# A nanobody on the β-sheet of an SRPBCC protein

The starting design is a nanobody lying against the β-strands of an SRPBCC family protein from Gemmatimonas sp.

Target sequence: MPWVTAATATTSASADAVWACYRDPATWAAWDDDVQGASIDGPFATGVTGSLRPAAGPPLRFLMERCDPGHGFDTLTLVPHRRLPLVRIRFRHELTPLAGGGCEIMHRVEMAGPLAALFARLMGPGFQRGLPHTVRRLAEYAAARTAPDHAR

Starting nanobody: QVQLVESGGGLVQPGGSLRLSCAASGFSIDNYNMGWFRQDPGKEREFVAALDVIGGTAAYADSVKGRFTISRDNAKNTLYLQMNNPKPEDTAVYYCARGAPDTPLTSPSNVLYWGQGTQVTVSS

All structures and outcomes here are model predictions, not experimental results. Residues are numbered sequentially along each chain, without an antibody numbering scheme.

In the binder's CDR1 loop, Ser28 hydrogen-bonds to target Glu94, Asp30 pairs with target Arg92, and Asp30 and Asn31 hydrogen-bond to target Arg108. Asn31 and Tyr32 rest against target Met106. In CDR3, Arg98 forms a salt bridge with target Glu104, and Pro101 lies over target Ala6 and Thr8. Each mutant is built from, and compared with, the best design so far, called the incumbent.

## CDR3 and CDR1 across the sheet

What happens with Ala100Arg in CDR3? The mutant ranks better and becomes the incumbent. Alanine only grazes target Thr8, whereas arginine hydrogen-bonds to both its side chain and its backbone. A long hydrogen-bond donor seems to reach polar groups that a methyl cannot use.

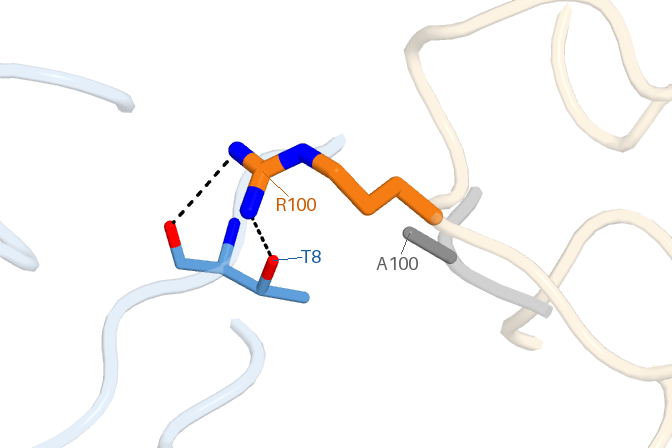
Ala100Arg beside target Thr8, with the old side chain gray, the new one orange and target residues blue. Only one of the repeated predictions is pictured each time, with dashes for its possible hydrogen bonds; the description keeps to bonds found in a majority of the models.

How does CDR1 respond to Asp30Trp/Asn31Met? The predicted loss is large, and the model cannot place the binder reliably. In the incumbent, Asp30 engages target Arg92 and Arg108, while Asn31 hydrogen-bonds to target Glu94 and Arg108. Greasy side chains probably suit this charged patch poorly, though the two effects cannot be separated.

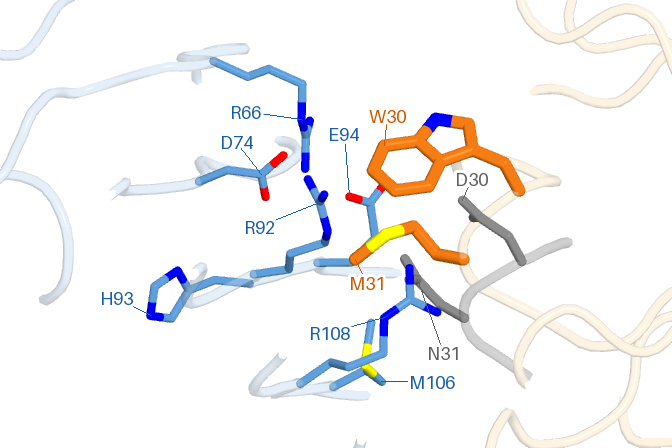
Asp30Trp/Asn31Met with target Arg92, Glu94, Met106 and Arg108.

What about Tyr32Lys/Ile54Thr, spanning CDR1 and CDR2? It ranks far worse, with no dependable binding geometry. Tyr32 offers a hydrogen bond to target Glu94 and a ring against Met106, and Ile54 leans on target Thr5. Lysine might complement the glutamate, but both substitutions give up nonpolar bulk.

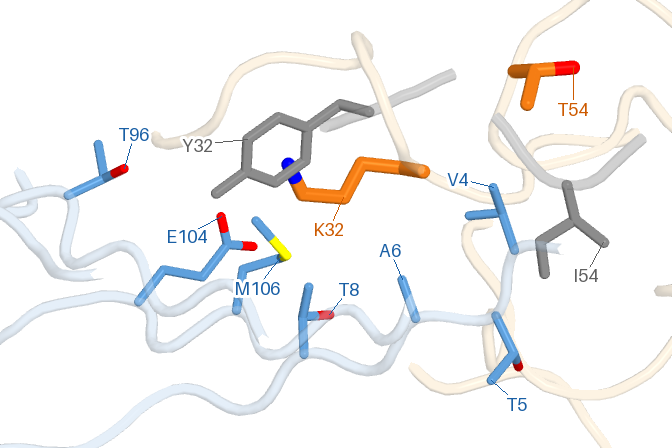
Tyr32Lys/Ile54Thr with target Val4, Thr5, Glu104 and Met106.

How does Asn31Leu/Arg98His fare? The calculation strongly disfavors it and leaves its placement uncertain. Leucine is close to asparagine in size but cannot make its hydrogen bonds to target Glu94 and Arg108. Histidine, shorter and mostly neutral, is unlikely to maintain Arg98's salt bridge with target Glu104.

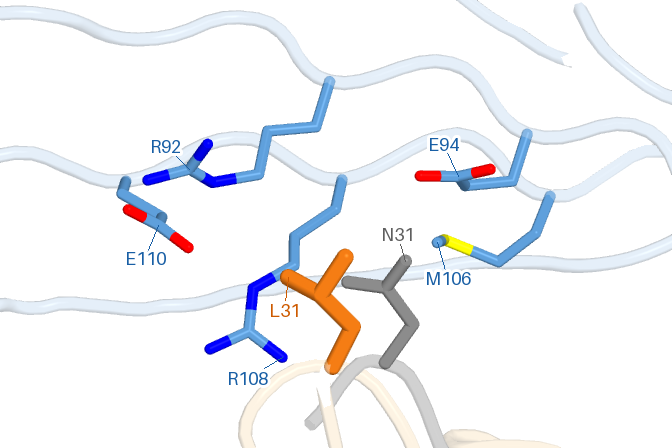
Asn31Leu with target Arg92, Glu94, Met106 and Arg108.

And Arg98Met/Tyr113Met, both in CDR3? The modelled interface deteriorates sharply, leaving no trustworthy arrangement. Methionine keeps much of arginine's length without its charge. Since Tyr113 only brushes target Leu98 and Glu104, the missing salt bridge to Glu104 is the likelier cause, although both changes may matter.

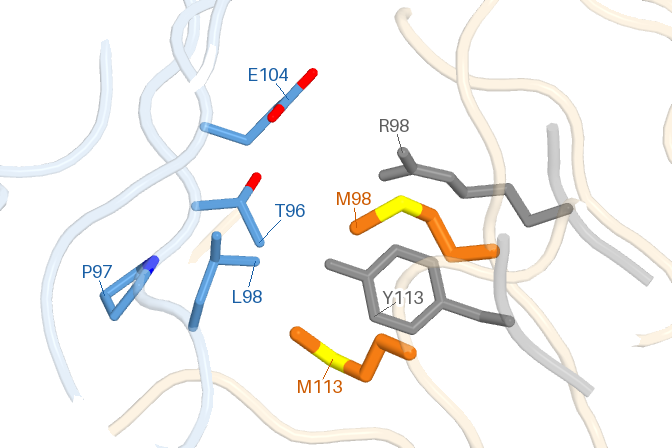
Arg98Met/Tyr113Met with target Thr96, Leu98 and Glu104.

## Around Glu94 and the target's first strand

What does Ser28Thr/Gly55Glu do? It brings a predicted gain, and both substitutions join the incumbent. Thr28 keeps serine's backbone and side-chain hydrogen bonds to target Glu94. Position 55 in CDR2 has no lasting contact before or after, and binder Asn31 loses its bond to target Arg108. These contacts do not explain the gain.

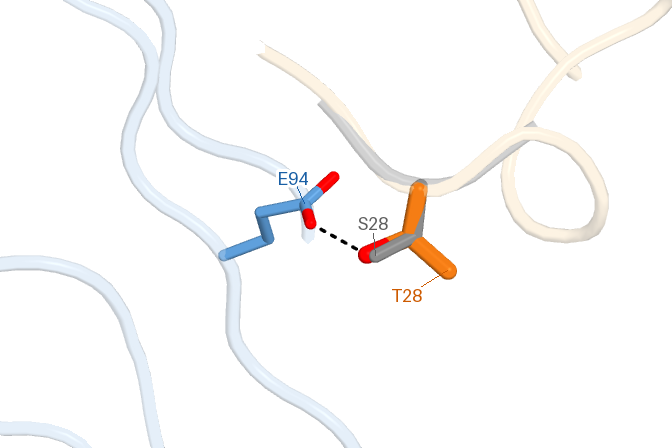
Ser28Thr beside target Glu94.

What follows from Tyr32Gly alone? It is predicted to weaken binding greatly, and the docking becomes unreliable. Glycine removes both the hydroxyl that bonds to target Glu94 and the ring that covers Met106, and may also loosen CDR1. With only one substitution, the loss belongs to this position.

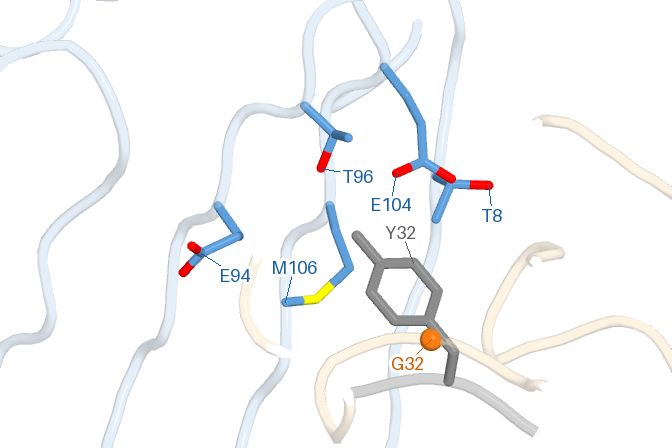
Tyr32Gly with target Glu94, Thr96, Glu104 and Met106.

Where does Glu55Arg/Arg100Ala land? It ranks about level, so the incumbent stays. Ala100 gives up the hydrogen bonds to target Thr8, while Arg55 makes glancing contact with target Met1 and binder Tyr32 gains a bond to target Thr96. The changes may offset each other, or Arg100 may matter less in this background.

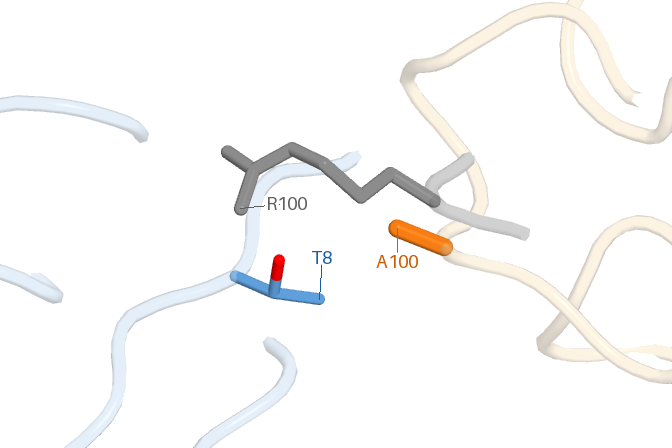
Arg100Ala beside target Thr8.

What is the effect of Tyr32Ile/Arg98Asn? The result is a large predicted loss, with no well-defined complex. Isoleucine is hydrophobic but lacks tyrosine's flat ring and its hydroxyl for target Glu94. Asparagine is polar but lacks arginine's reach and charge for target Glu104.

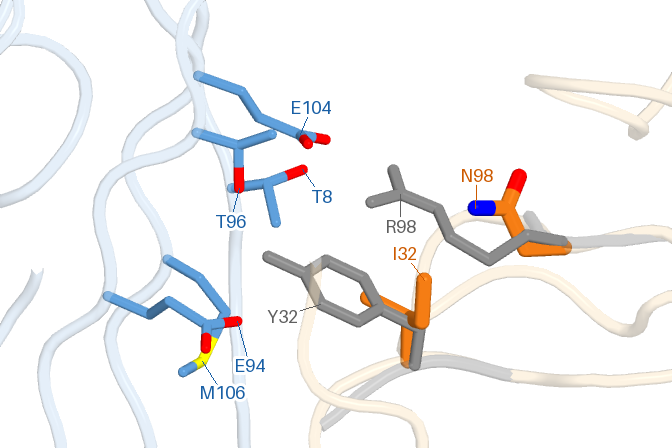
Tyr32Ile/Arg98Asn laid onto the earlier design's pose, with target Glu94, Glu104 and Met106.

How does CDR2 take Val53Phe/Ile54Leu? The mutant ranks far worse and cannot be positioned with confidence. In the incumbent, Val53 just reaches target Val4 and Ile54 sits against Thr5. A larger ring and a shifted branch point may fit poorly along this strand, even though both residues remain hydrophobic.

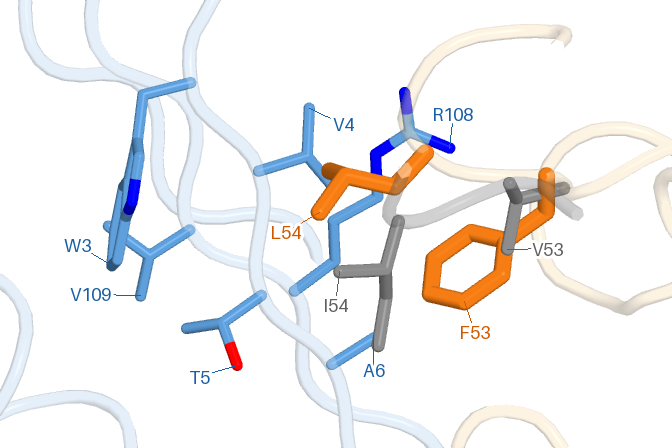
Val53Phe/Ile54Leu laid onto the earlier design's pose, with target Val4, Thr5 and Arg108.

## The rim of the site and its flanking loops

What comes of Arg100Gln/Tyr113Arg in CDR3? The calculation disfavors it. Gln100 keeps a hydrogen bond to target Thr8 but loses the one to its backbone, and Arg113 skims target Pro97 and Leu98 without pairing with Glu104. Binder Asp30 regains a salt bridge to target Arg92, and Asn31 switches from Glu94 to Arg92, evidently without compensating.

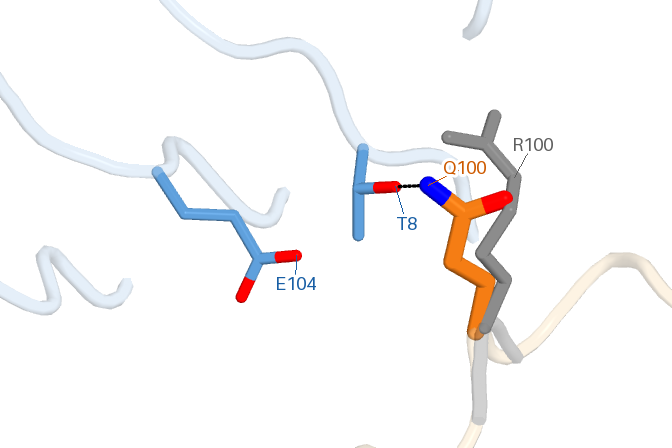
Arg100Gln with target Thr8 and Glu104.

How about Gly56Tyr/Arg98Asn? The modelled interface deteriorates badly, and no convincing placement emerges. Gly56 in CDR2 lies at the fringe of target Met1, where a ring could crowd the target or strain the loop. Asn98 again removes the charge facing target Glu104, which might suffice to explain the result.

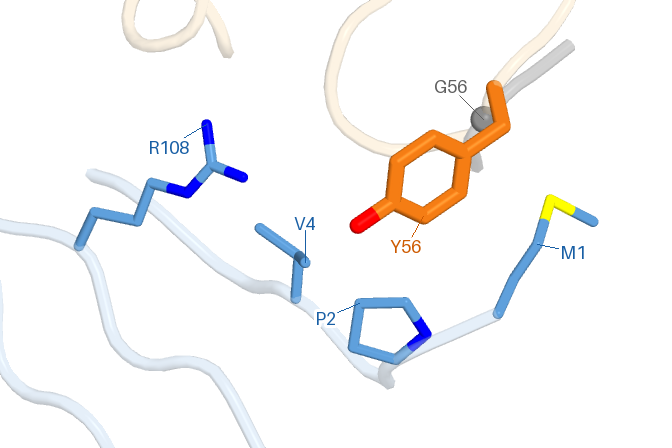
Gly56Tyr with target Met1, Pro2, Val4 and Arg108.

What does Phe27Asn do in CDR1? It ranks far worse. Phenylalanine has only faint contact with target Glu94 and Thr96, and asparagine with Glu94 alone. Binder Asp30 and Asn31 pick up target Arg92 and Tyr32 settles against Glu94, but Ile54 leaves target Thr5. Phe27 commonly tucks into a nanobody's own fold, so its role may be to shape the loop.

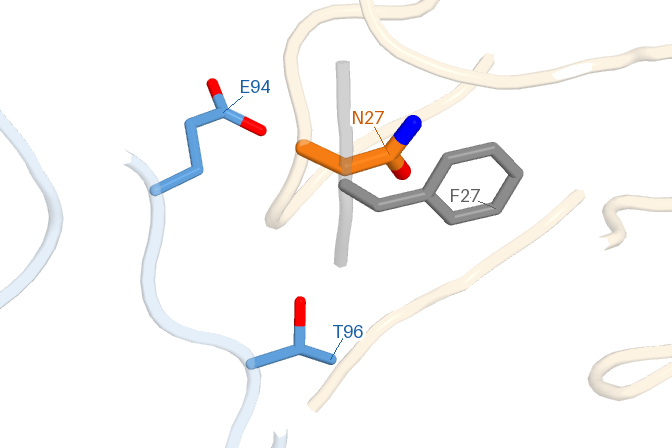
Phe27Asn with target Glu94 and Thr96.

Where does Ile54Leu/Arg100Gly come out? It is predicted to weaken binding substantially. Leu54 still lies against target Thr5 and adds Val4, while Gly100 loses hold of target Thr8. Alanine at position 100 was tolerated alongside Glu55Arg, so lost hydrogen bonds may not be the whole story. Glycine's flexibility or leucine's shape could contribute.

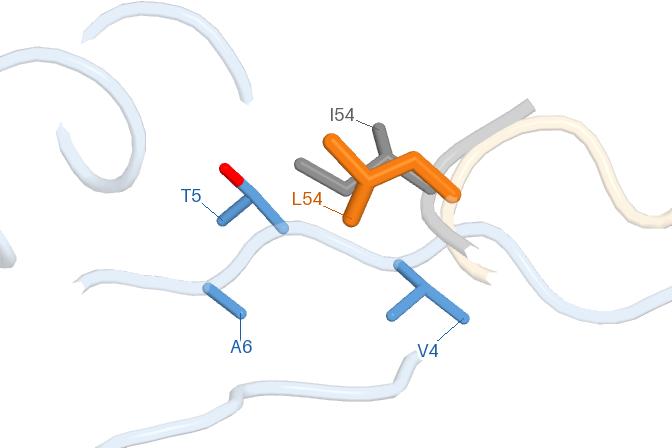
Ile54Leu with target Val4, Thr5 and Ala6.

What of Thr28Gln/Asp30Ser in CDR1? This is a predicted loss. Gln28 lies against target Arg66 and Glu94 and keeps the backbone bond to Glu94, but the side-chain bond disappears. Ser30 retains the backbone bond to target Arg108 while dropping a negative charge near the target's arginines. Binder Val2 and Tyr32 gain packing and Ile54 loses it, so the added surface apparently does not repay these losses.

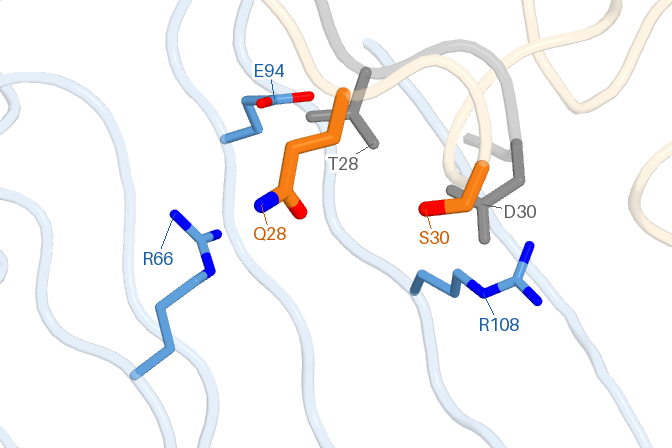
Thr28Gln/Asp30Ser with target Arg66, Glu94 and Arg108.

How do the substitutions Tyr32Leu/Ile54Val compare? They are heavily disfavored, and the binder's position is unresolved. Leucine could cover target Met106 but cannot hydrogen-bond to Glu94, and valine has less reach toward target Thr5. Hydrophobicity alone seems insufficient to replace this pair.

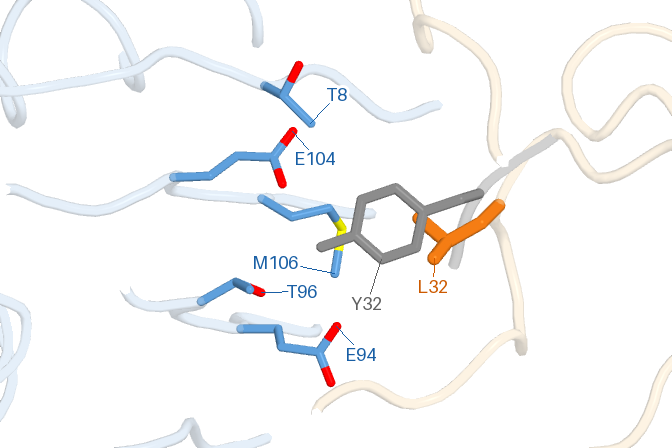
Tyr32Leu laid onto the earlier design's pose, with target Glu94, Glu104 and Met106.

## CDR3 beside Glu104 and Thr96

What happens with Thr106Arg/Leu112Arg in the binder's CDR3? The modelled interface improves, and this mutant becomes the incumbent. Leu112 scarcely meets target Glu104, whereas Arg112 forms a salt bridge with it alongside Arg98. Binder position 106 has no stable contact either way, so the new bridge is the plausible cause, though it is not isolated. Binder Asp30 and Asn31 also engage target Arg92, with Asn31 leaving Glu94 and Tyr32 resting against it, but similar shifts occur in disfavored mutants.

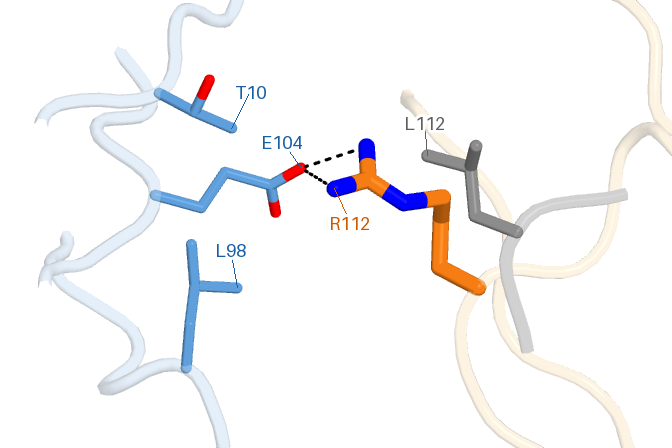
Leu112Arg with target Thr10, Leu98 and Glu104.

And Val53Pro/Tyr113Leu? It ranks far worse, without a credible bound arrangement. In this incumbent, Tyr113 rests on target Thr96, and Val53 lightly contacts target Val4 and Arg108. Leucine removes the flat ring and proline constrains the CDR2 backbone, so either could be responsible.

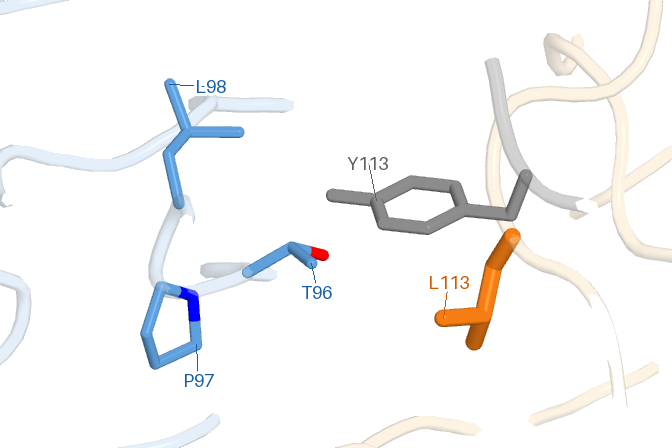
Tyr113Leu with target Thr96, Pro97 and Leu98.

## What this target wants

The best design overall carries Ser28Thr/Gly55Glu/Ala100Arg/Thr106Arg/Leu112Arg. It ranks far better than the start, and its interface is predicted with confidence.

Final nanobody: QVQLVESGGGLVQPGGSLRLSCAASGFTIDNYNMGWFRQDPGKEREFVAALDVIEGTAAYADSVKGRFTISRDNAKNTLYLQMNNPKPEDTAVYYCARGRPDTPLRSPSNVRYWGQGTQVTVSS

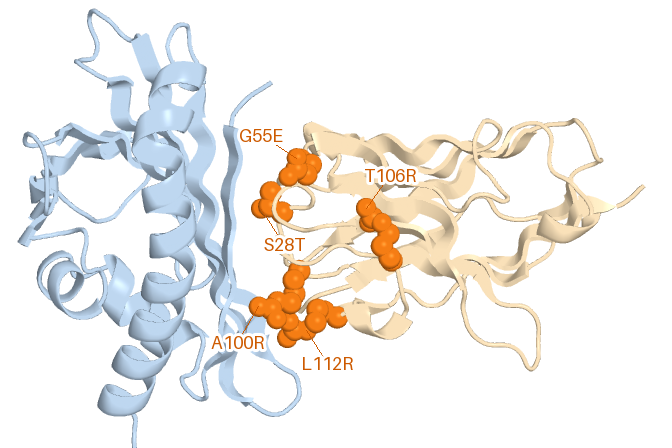
The whole final complex, with the target pale blue, the binder pale orange and side chains that differ from the start as orange spheres.

In CDR1, the predictions favor a short hydroxyl side chain at position 28 for target Glu94, an acid at 30 for target Arg92, and a small polar amide at 31 beside target Arg92 and Met106. They favor tyrosine at 32, combining a hydrogen bond to Glu94 with a ring over Met106. Phe27 is worth keeping despite its slight contact.

In CDR3, they favor long, positive side chains: Arg98 and Arg112 for target Glu104 and, less decisively, Arg100 for target Thr8. Pro101 covers target Ala6 and Thr8, while Tyr113 and Arg98 meet target Thr96. In CDR2, they favor keeping the β-branched Val53 and Ile54 along target Val4 and Thr5. Binder Glu55 and Arg106 are carried along without evidence of a benefit of their own.

The predictions argue against replacing Phe27 or Tyr32, making positions 30 and 31 hydrophobic, removing the charge at 98, or reshaping positions 53 and 54. The evidence is firmest for Phe27 and Tyr32, each changed alone, while the other warnings rest on paired substitutions.